# Editing a minibinder against a Methylobacterium Omp19 domain protein

The target was an alkaline proteinase inhibitor/outer membrane lipoprotein Omp19 domain-containing protein from Methylobacterium.

Target sequence: MTARLLVALAVLTLAAASPRAAGADPARPRTDAEALGTWTLALDGSYRRCVVTLTSEAASGGHALRFPAGCRRALPILNGLSAWRLEDGALRFLDPEAKPVLDFALAETPGALKAAGSGETYALAPEGPRAAPPLPPVTPVALPQSAPAAKPPPDLWPTPPAAPEGVAGVYALDRYAETETCRLALDPGALRVLEGCRDLGLTVFDPVSWRYESGRLTLIARRGHVVTLLPVGEGRWRREPQVGMAFVLRRVAP

Starting binder: MKYEEIEAIIKKLLPKVKTWQELENFLNVLYEINETYPEITDKETDKLEKDIIEYYEEEKRKQ

Structure prediction before any mutation:
């Protein structure tokens, strides 16, 4: 009895000190930096949802809100949105005139943030347990005073394979909240979609070959459309620009 | 890509959709296809969405 009481007191003391640092909830960002990244926006009572990106790029009234073109179809309210801002205990989505349209109050109970718009209720939560690795830049990230060349700093990004032989292998396709919707075999000079693929987007894309040049992996469809991917570490490649549904290839076998 | 080709692919893949999260991903990919392939109209996408949801709901009732 006494030993359990002493442990309980120590736990309670630590817990009391810990709750004062309430910035640990990723669904309730306290700074712009904590809000950056991908979020799921959903229309309550439906299967309609979109992954939106809260970027650091400047926009009228805040920072740029980006989303795939298909999101306008899924969630028509997004047609009128261009920016986001943290202000007055709320995460706000703004129109081009910097007027708040969706207002996600951060002080609400745990769980997805809620906002009303156009007679409907929307839920907003950080993109699920498949947290995307840091997005490598399409152009190098440079510190103006110390970076005269366009090369990215080598300590910020994964080192890409030097040659296509380092890229070949078997890959799983991962989506938001769903892993391994397909497997692809990237062999020298050929791409095969393996049996058991259930991914609608990959099947419609119909990739038949791949190319690796200058740290960029390109999948080439039968109809000539391409998907370009950049390395994001640990054998993973993410579609760039990141404007559609998540498209992450994860190496799973030699 | 034509509507009939996409519908055929959907019919082939839809029986593999087992969970609510798989359905959500499937529908959201359909919306991206609607924006990517101008051959697919909004009305056709609405029909596919409805058919997908109805199929999933019926299959869940059998389980």
């Amino acid at each position: 009895m006494t030993a359990r009481l002493l442990v309980a007191l120590a736990v309670l003391t630590l817990a009391a000190a810990s709750p004062r640092a309430a910035g640990a909830d990723p669904a309730r960002p306290r700074t712009d930096a904590e809000a950056l990244g991908t979020w799921t926006l959903a229309l309550d009572g439906s299967y309609r949802r979109c992954v939106v990106t809260l970027t650091s790029e400047a926009a009228s009234g805040g920072h740029a809100l980006r989303f795939p073109a298909g999101c306008r179809r899924a969630l028509p309210i997004l047609n009128g949105l261009s920016a986001w801002r943290l202000e007055d205990g709320a995460l706000r989505f703004l129109d081009p005139e910097a007027k708040p349209v969706l207002d996600f109050a951060l002080a609400e109970t745990p769980g997805a943030l809620k906002a009303a718009g156009s007679g409907e209720t929307y839920a907003l939560a950080p993109e699920g347990p498949r947290a995307a690795p840091p997005l490598p830049p399409v152009t190098p990230v440079a510190l103006p005073q110390s970076a005269p060349a366009a090369k990215p700093p080598p300590d910020l990004w994964p080192t890409p394979p030097a040659a296509p032989e380092g890229v070949a292998g078997v890959y799983a396709l991962d989506r938001y909240a769903e892993t391994e919707t397909c497997r692809l075999a990237l062999d020298p000079g050929a791409l095969r979609v393996l049996e058991g693929c259930r991914d609608l987007g990959l099947t419609v894309f119909d990739p038949v070959s791949w190319r690796y040049e200058s740290g960029r992996l390109t999948l080439i469809a039968r109809r000539g459309h391409v998907v370009t991917l950049l390395p994001v570490g640990e054998g993973r490649w993410r579609r760039e620009p990141q404007v559609g549904m998540a498209f992450v290839l994860r190496r799973v076998a030699p | 890509m034509k509507y009939e080709e996409i519908e055929a692919i959907i019919k082939k893949l839809l029986p593999k959709v087992k969970t609510w999260q798989e359905l959500e991903n499937f529908l959201n990919v359909l919306y991206e296809i609607n924006e990517t392939y101008p051959e697919i109209t909004d009305k056709e996408t609405d029909k596919l969405e409805k058919d997908i949801i109805e199929y999933y709901e019926e299959e869940k009732r059998k389980q």

All structures and outcomes here were computed, and none was measured experimentally.

## The second helix and its neighbors

The first edit was V29Q, in the binder's second helix, where Val29 rested against target Leu200 and Met245. With this edit, the starting design was predicted to be far outperformed as a binder.

Gln29 kept both contacts and added hydrogen bonds to the target backbone at Leu200 and Gly201. Its longer, amide-tipped side chain probably satisfied polar groups that valine could not. This variant became the working design.

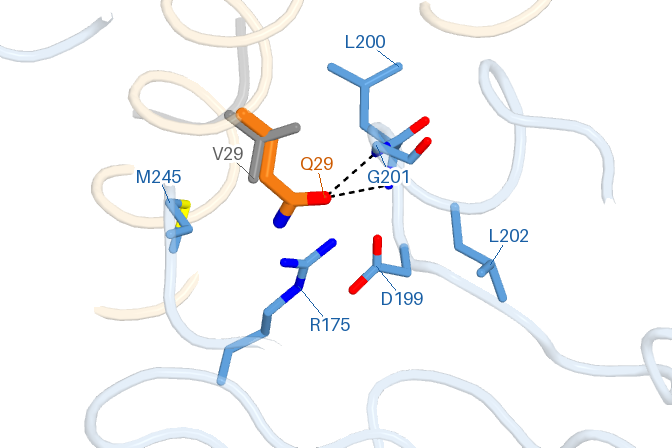
V29Q near target Leu200, Gly201 and Met245, with the old side chain gray, the new one orange and target residues blue. Throughout, dashed lines are the polar contacts of just the one model drawn; the text counts only contacts that most of the models share.

W20E replaced a tryptophan that lay against target Tyr47 at the start of the same helix. The variant gained predicted affinity, and the edit was carried forward.

Glu20 still touched Tyr47 and also formed a salt bridge with target Arg49. Complementary charge may have suited this spot better than aromatic bulk.

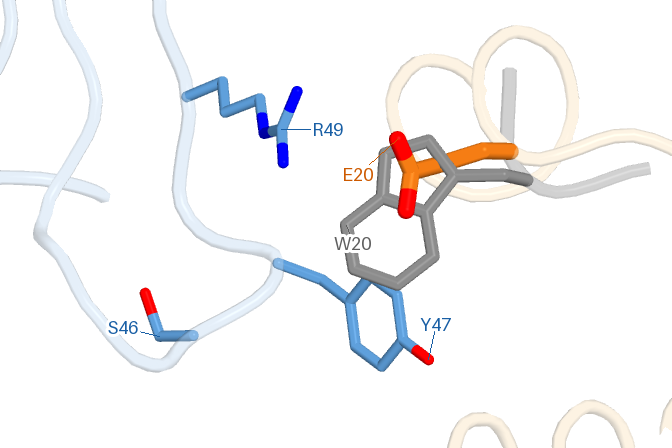
W20E beside target Tyr47 and Arg49.

E32V and D42Q came together. Binder Glu32 had a salt bridge with target Arg239, touched Gly244 and hydrogen-bonded to the Met245 backbone, while Asp42, in the binder's third helix, grazed target Arg73. The variant was modelled as a far worse binder than the working design and was dropped.

Val32 retained only the Gly244 contact, and Gln42 hydrogen-bonded to Arg73. Losing the glutamate's polar interactions was a plausible cause, although the two edits shared one outcome.

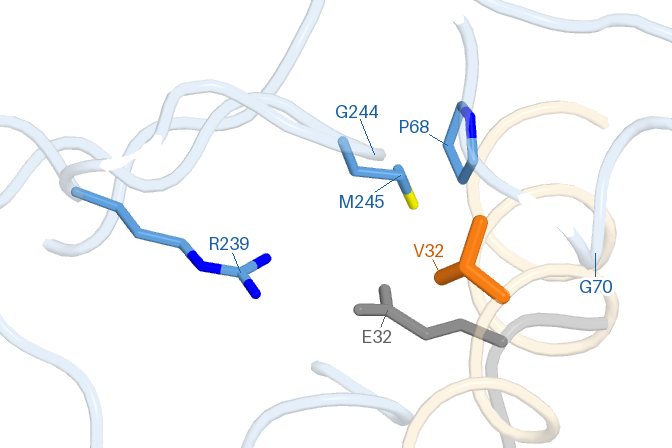
E32V near target Arg239, Gly244 and Met245.

L27W enlarged a second-helix leucine that only brushed target Tyr47. According to the prediction, the variant bound worse than the working design, so Leu27 stayed.

Trp27 reached target Arg48, but binder Leu13 lost contact with target Leu200, and binder Glu32 switched its salt bridge from target Arg239 to Arg175. The large ring may have shifted how the binder sat.

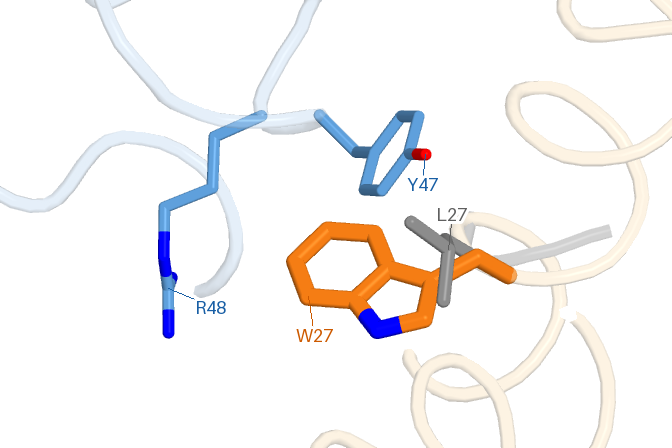
L27W beside target Tyr47 and Arg48.

The next variant combined I10V and E35Q. Ile10, in the binder's first helix, touched target Leu200, and Glu35, in the second, touched target Ala69. Computed binding was about the same, and neither edit was kept.

Val10 and Gln35 preserved those contacts, suggesting that neither the extra carbon nor the negative charge was essential.

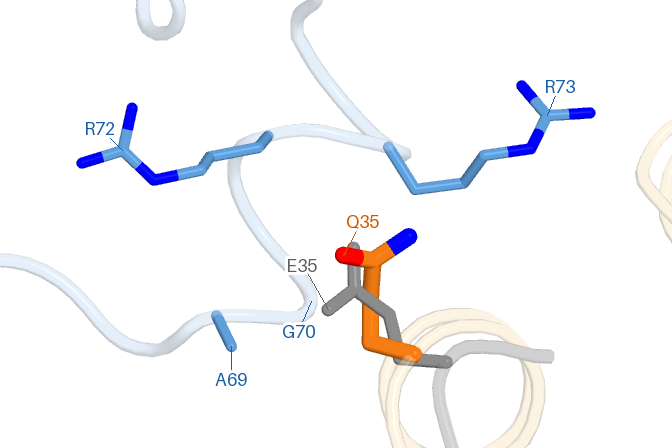
E35Q near target Ala69 and Arg72.

E32Y changed only the binder glutamate that engaged target Arg239, Gly244 and Met245. This edit impaired predicted binding and was set aside.

Tyr32 lay against target Pro68, Gly244 and Met245 but made neither the salt bridge nor the backbone hydrogen bond. Aromatic packing apparently could not replace the polar interactions, which valine had also lacked.

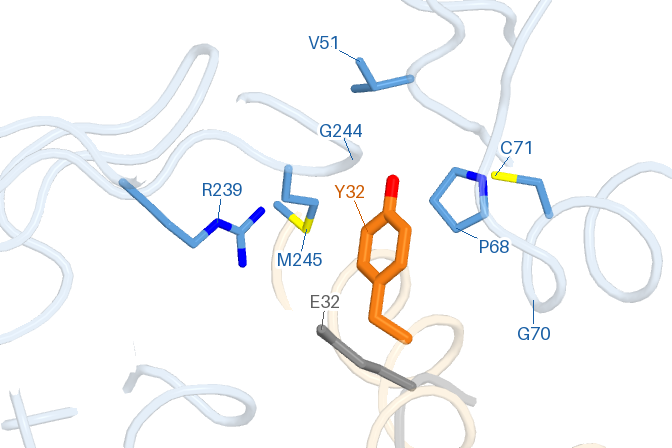
E32Y among target Pro68, Arg239, Gly244 and Met245.

## Around target Val204, Leu200 and Tyr47

Y37V shortened a binder loop residue that leaned on target Val204 and His225. The variant was predicted to roughly match the working design, which kept Tyr37.

Val37 had no lasting contact with the target, so the tyrosine's packing seemed to contribute little in this setting.

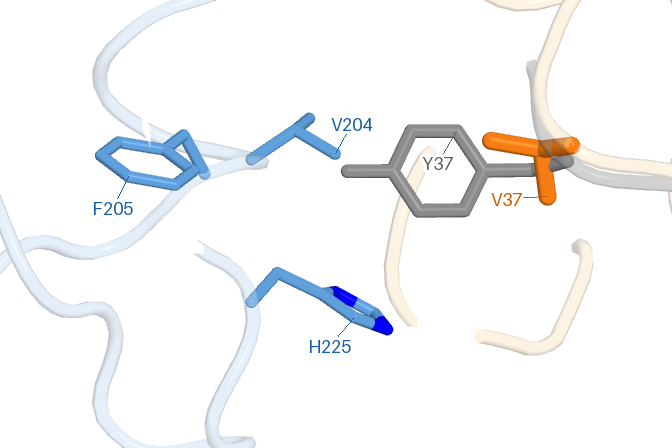
Y37V near target Val204, Phe205 and His225.

L30V trimmed a second-helix leucine that scarcely reached target Leu200. The variant's expected affinity stayed about level, and the edit was not adopted.

Val30 made similarly faint contact. The position was probably too marginal to the interface for this small change to matter.

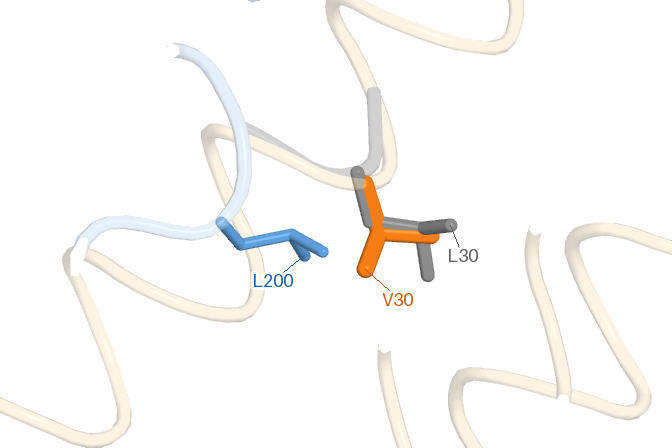
L30V beside target Leu200.

L27F returned to the binder leucine lying lightly against target Tyr47. In the model, this variant was a worse binder than the working design and was discarded.

Phe27 packed against Tyr47, but binder Glu20 lost its own contact there, and binder Asn25 lost a hydrogen bond to the target's Tyr176 backbone. As with tryptophan, an aromatic ring here seemed to gain a local contact at the expense of others.

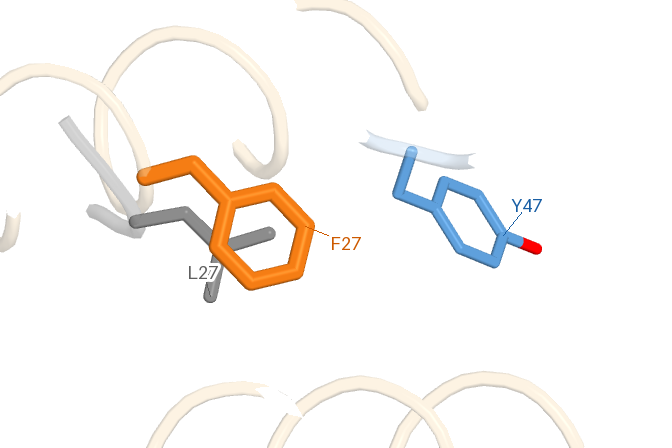
L27F beside target Tyr47.

## Both ends of the second helix

E22R was paired with I33T. Binder Glu22 formed a salt bridge with target Arg198 but sat against the like-charged Glu178, while binder Ile33 contacted target Leu200 and Val204. The prediction had this variant binding better, and both edits entered the working design.

Arg22 reversed the charge arrangement, pairing with Glu178 while lying close to Arg198. Thr33 only skimmed Val204, but binder Ile6 now touched that residue, and binder Gln29 gained a hydrogen bond to target Asp199. The smaller threonine may have let its neighbors settle, though this variant alone could not assign the credit.

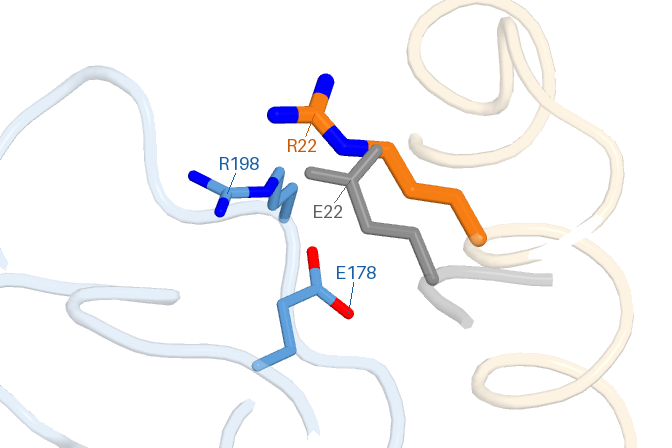
E22R with target Glu178 and Arg198.

E32M and E57Q followed. Binder Glu32 now touched target Pro68, Gly244 and Met245 and still hydrogen-bonded to the Met245 backbone. Glu57, in the binder's third helix, hydrogen-bonded to target Tyr47. For this variant, computed binding was far worse, and both edits were rejected.

Met32 lay against target Pro68, Gly70 and Cys71, and Gln57 had no stable partner. Either edit could have mattered, but methionine, like valine and tyrosine, gave up the hydrogen bond to Met245.

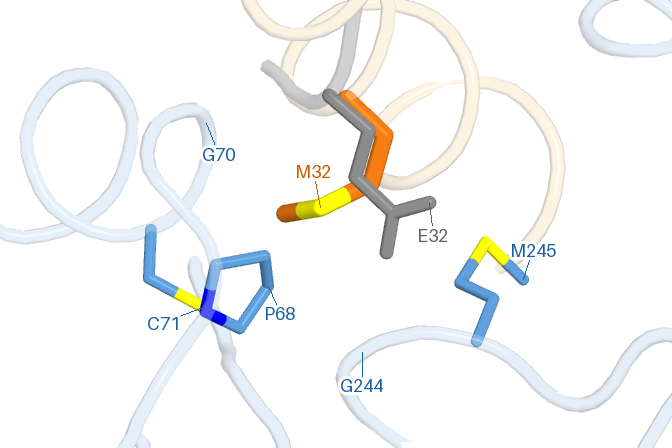
E32M among target Pro68, Gly70, Cys71 and Met245.

T36Y altered the end of the second helix, where Thr36 touched target His225. The edit greatly impaired predicted binding and was not kept.

Tyr36 contacted target Phe205 and His225, and its backbone hydrogen-bonded to His225. Meanwhile, binder Ile6, Leu13 and Lys16 lost their respective contacts with target Val204, Thr203 and Cys197. Accommodating the ring may have pried the first helix away.

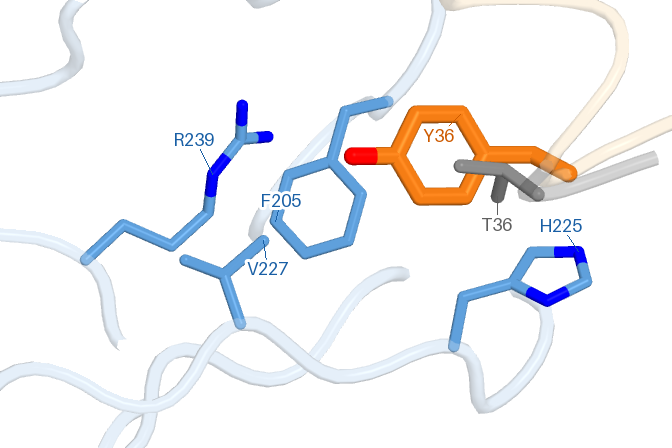
T36Y near target Phe205 and His225.

## Around target Arg198

F26Y came with D46V. Phe26, in the binder's second helix, rested on target Leu200, and Asp46, in the third, formed a salt bridge with target Arg73. The variant was expected to bind about as well as the working design, which stayed unchanged.

Tyr26 kept the Leu200 contact and hydrogen-bonded to the backbone of target Arg198, while Val46 made no steady contact. A gain may have offset a loss, or neither change mattered much.

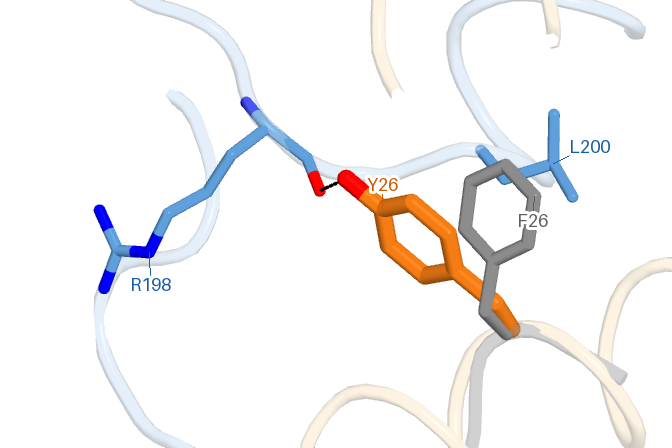
F26Y beside target Arg198 and Leu200.

R22E reverted the binder arginine that paired with target Glu178 and lay against Arg198, leaving binder Thr33 in place. The variant roughly kept its predicted affinity, and the working design retained Arg22.

Glu22 again paired with Arg198 and sat near Glu178, so either charge met one attraction and one repulsion. This pointed to I33T as the likelier source of the earlier gain.

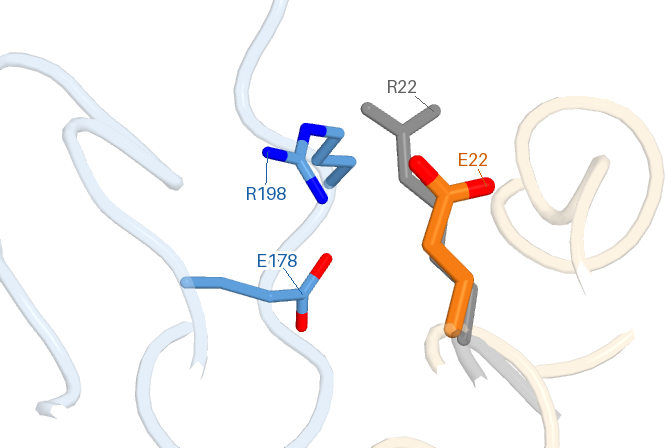
R22E with target Glu178 and Arg198.

L13M was combined with Y31F. Leu13, in the binder's first helix, touched target Arg198, Leu200 and Thr203, and Tyr31, in the second, touched target Cys50 and Ala74. The variant was predicted to be a far worse binder than the working design and was dropped.

Met13 kept leucine's partners and added target Asp199, while binder Gln29 lost its hydrogen bond to that aspartate. Phe31 kept Ala74 but traded Cys50 for target Arg48 and Arg73. Crowding near Asp199 or removal of the tyrosine hydroxyl might have been responsible, but neither edit was tested alone.

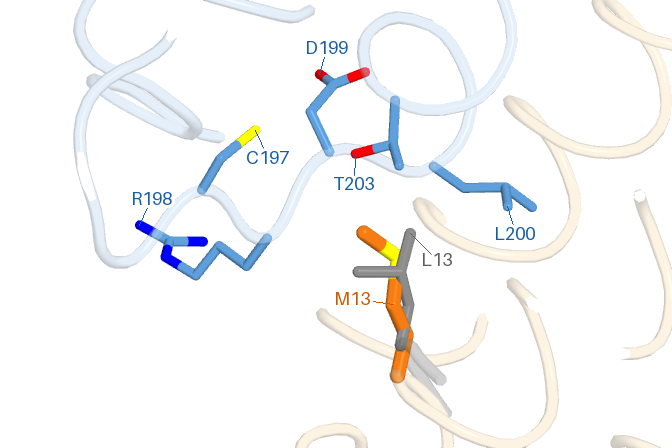
L13M near target Arg198, Asp199, Leu200 and Thr203.

## The whole interface

The best design carried W20E, E22R, V29Q and I33T and was predicted to bind far better than the start, with a confidently modelled interface.

Final binder: MKYEEIEAIIKKLLPKVKTEQRLENFLNQLYETNETYPEITDKETDKLEKDIIEYYEEEKRKQ

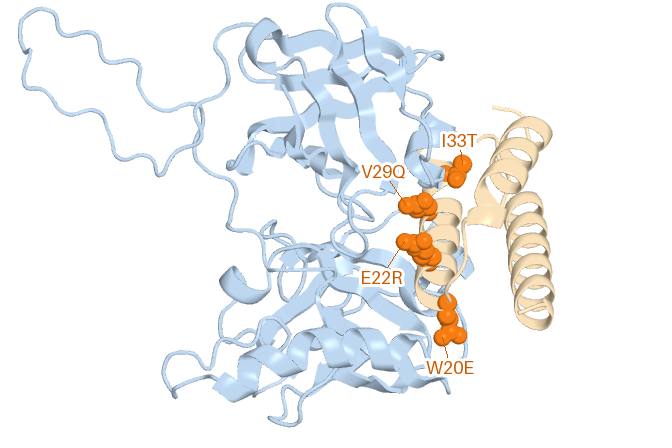
The final complex, with the target pale blue, the binder pale orange and the side chains changed from the start as orange spheres.

The predictions favor a second helix that reaches the target backbone with polar side chains: glutamine at binder position 29 for target Leu200 and Gly201, and glutamate at 32 for target Met245. They also favor glutamate over tryptophan at 20, near target Tyr47 and Arg49, and probably the smaller threonine at 33. Binder Leu13 and Tyr31 are best retained, although their separate contributions are unknown.

Predicted binding tolerates either charge at binder position 22 and valine at 30 or 37. The edits to avoid are aromatic rings at 27, tyrosine at 36 and replacements at 32 that give up the backbone hydrogen bond. At 27 and 36, added bulk made new local contacts while others were lost elsewhere, so each edit should be judged across the whole interface.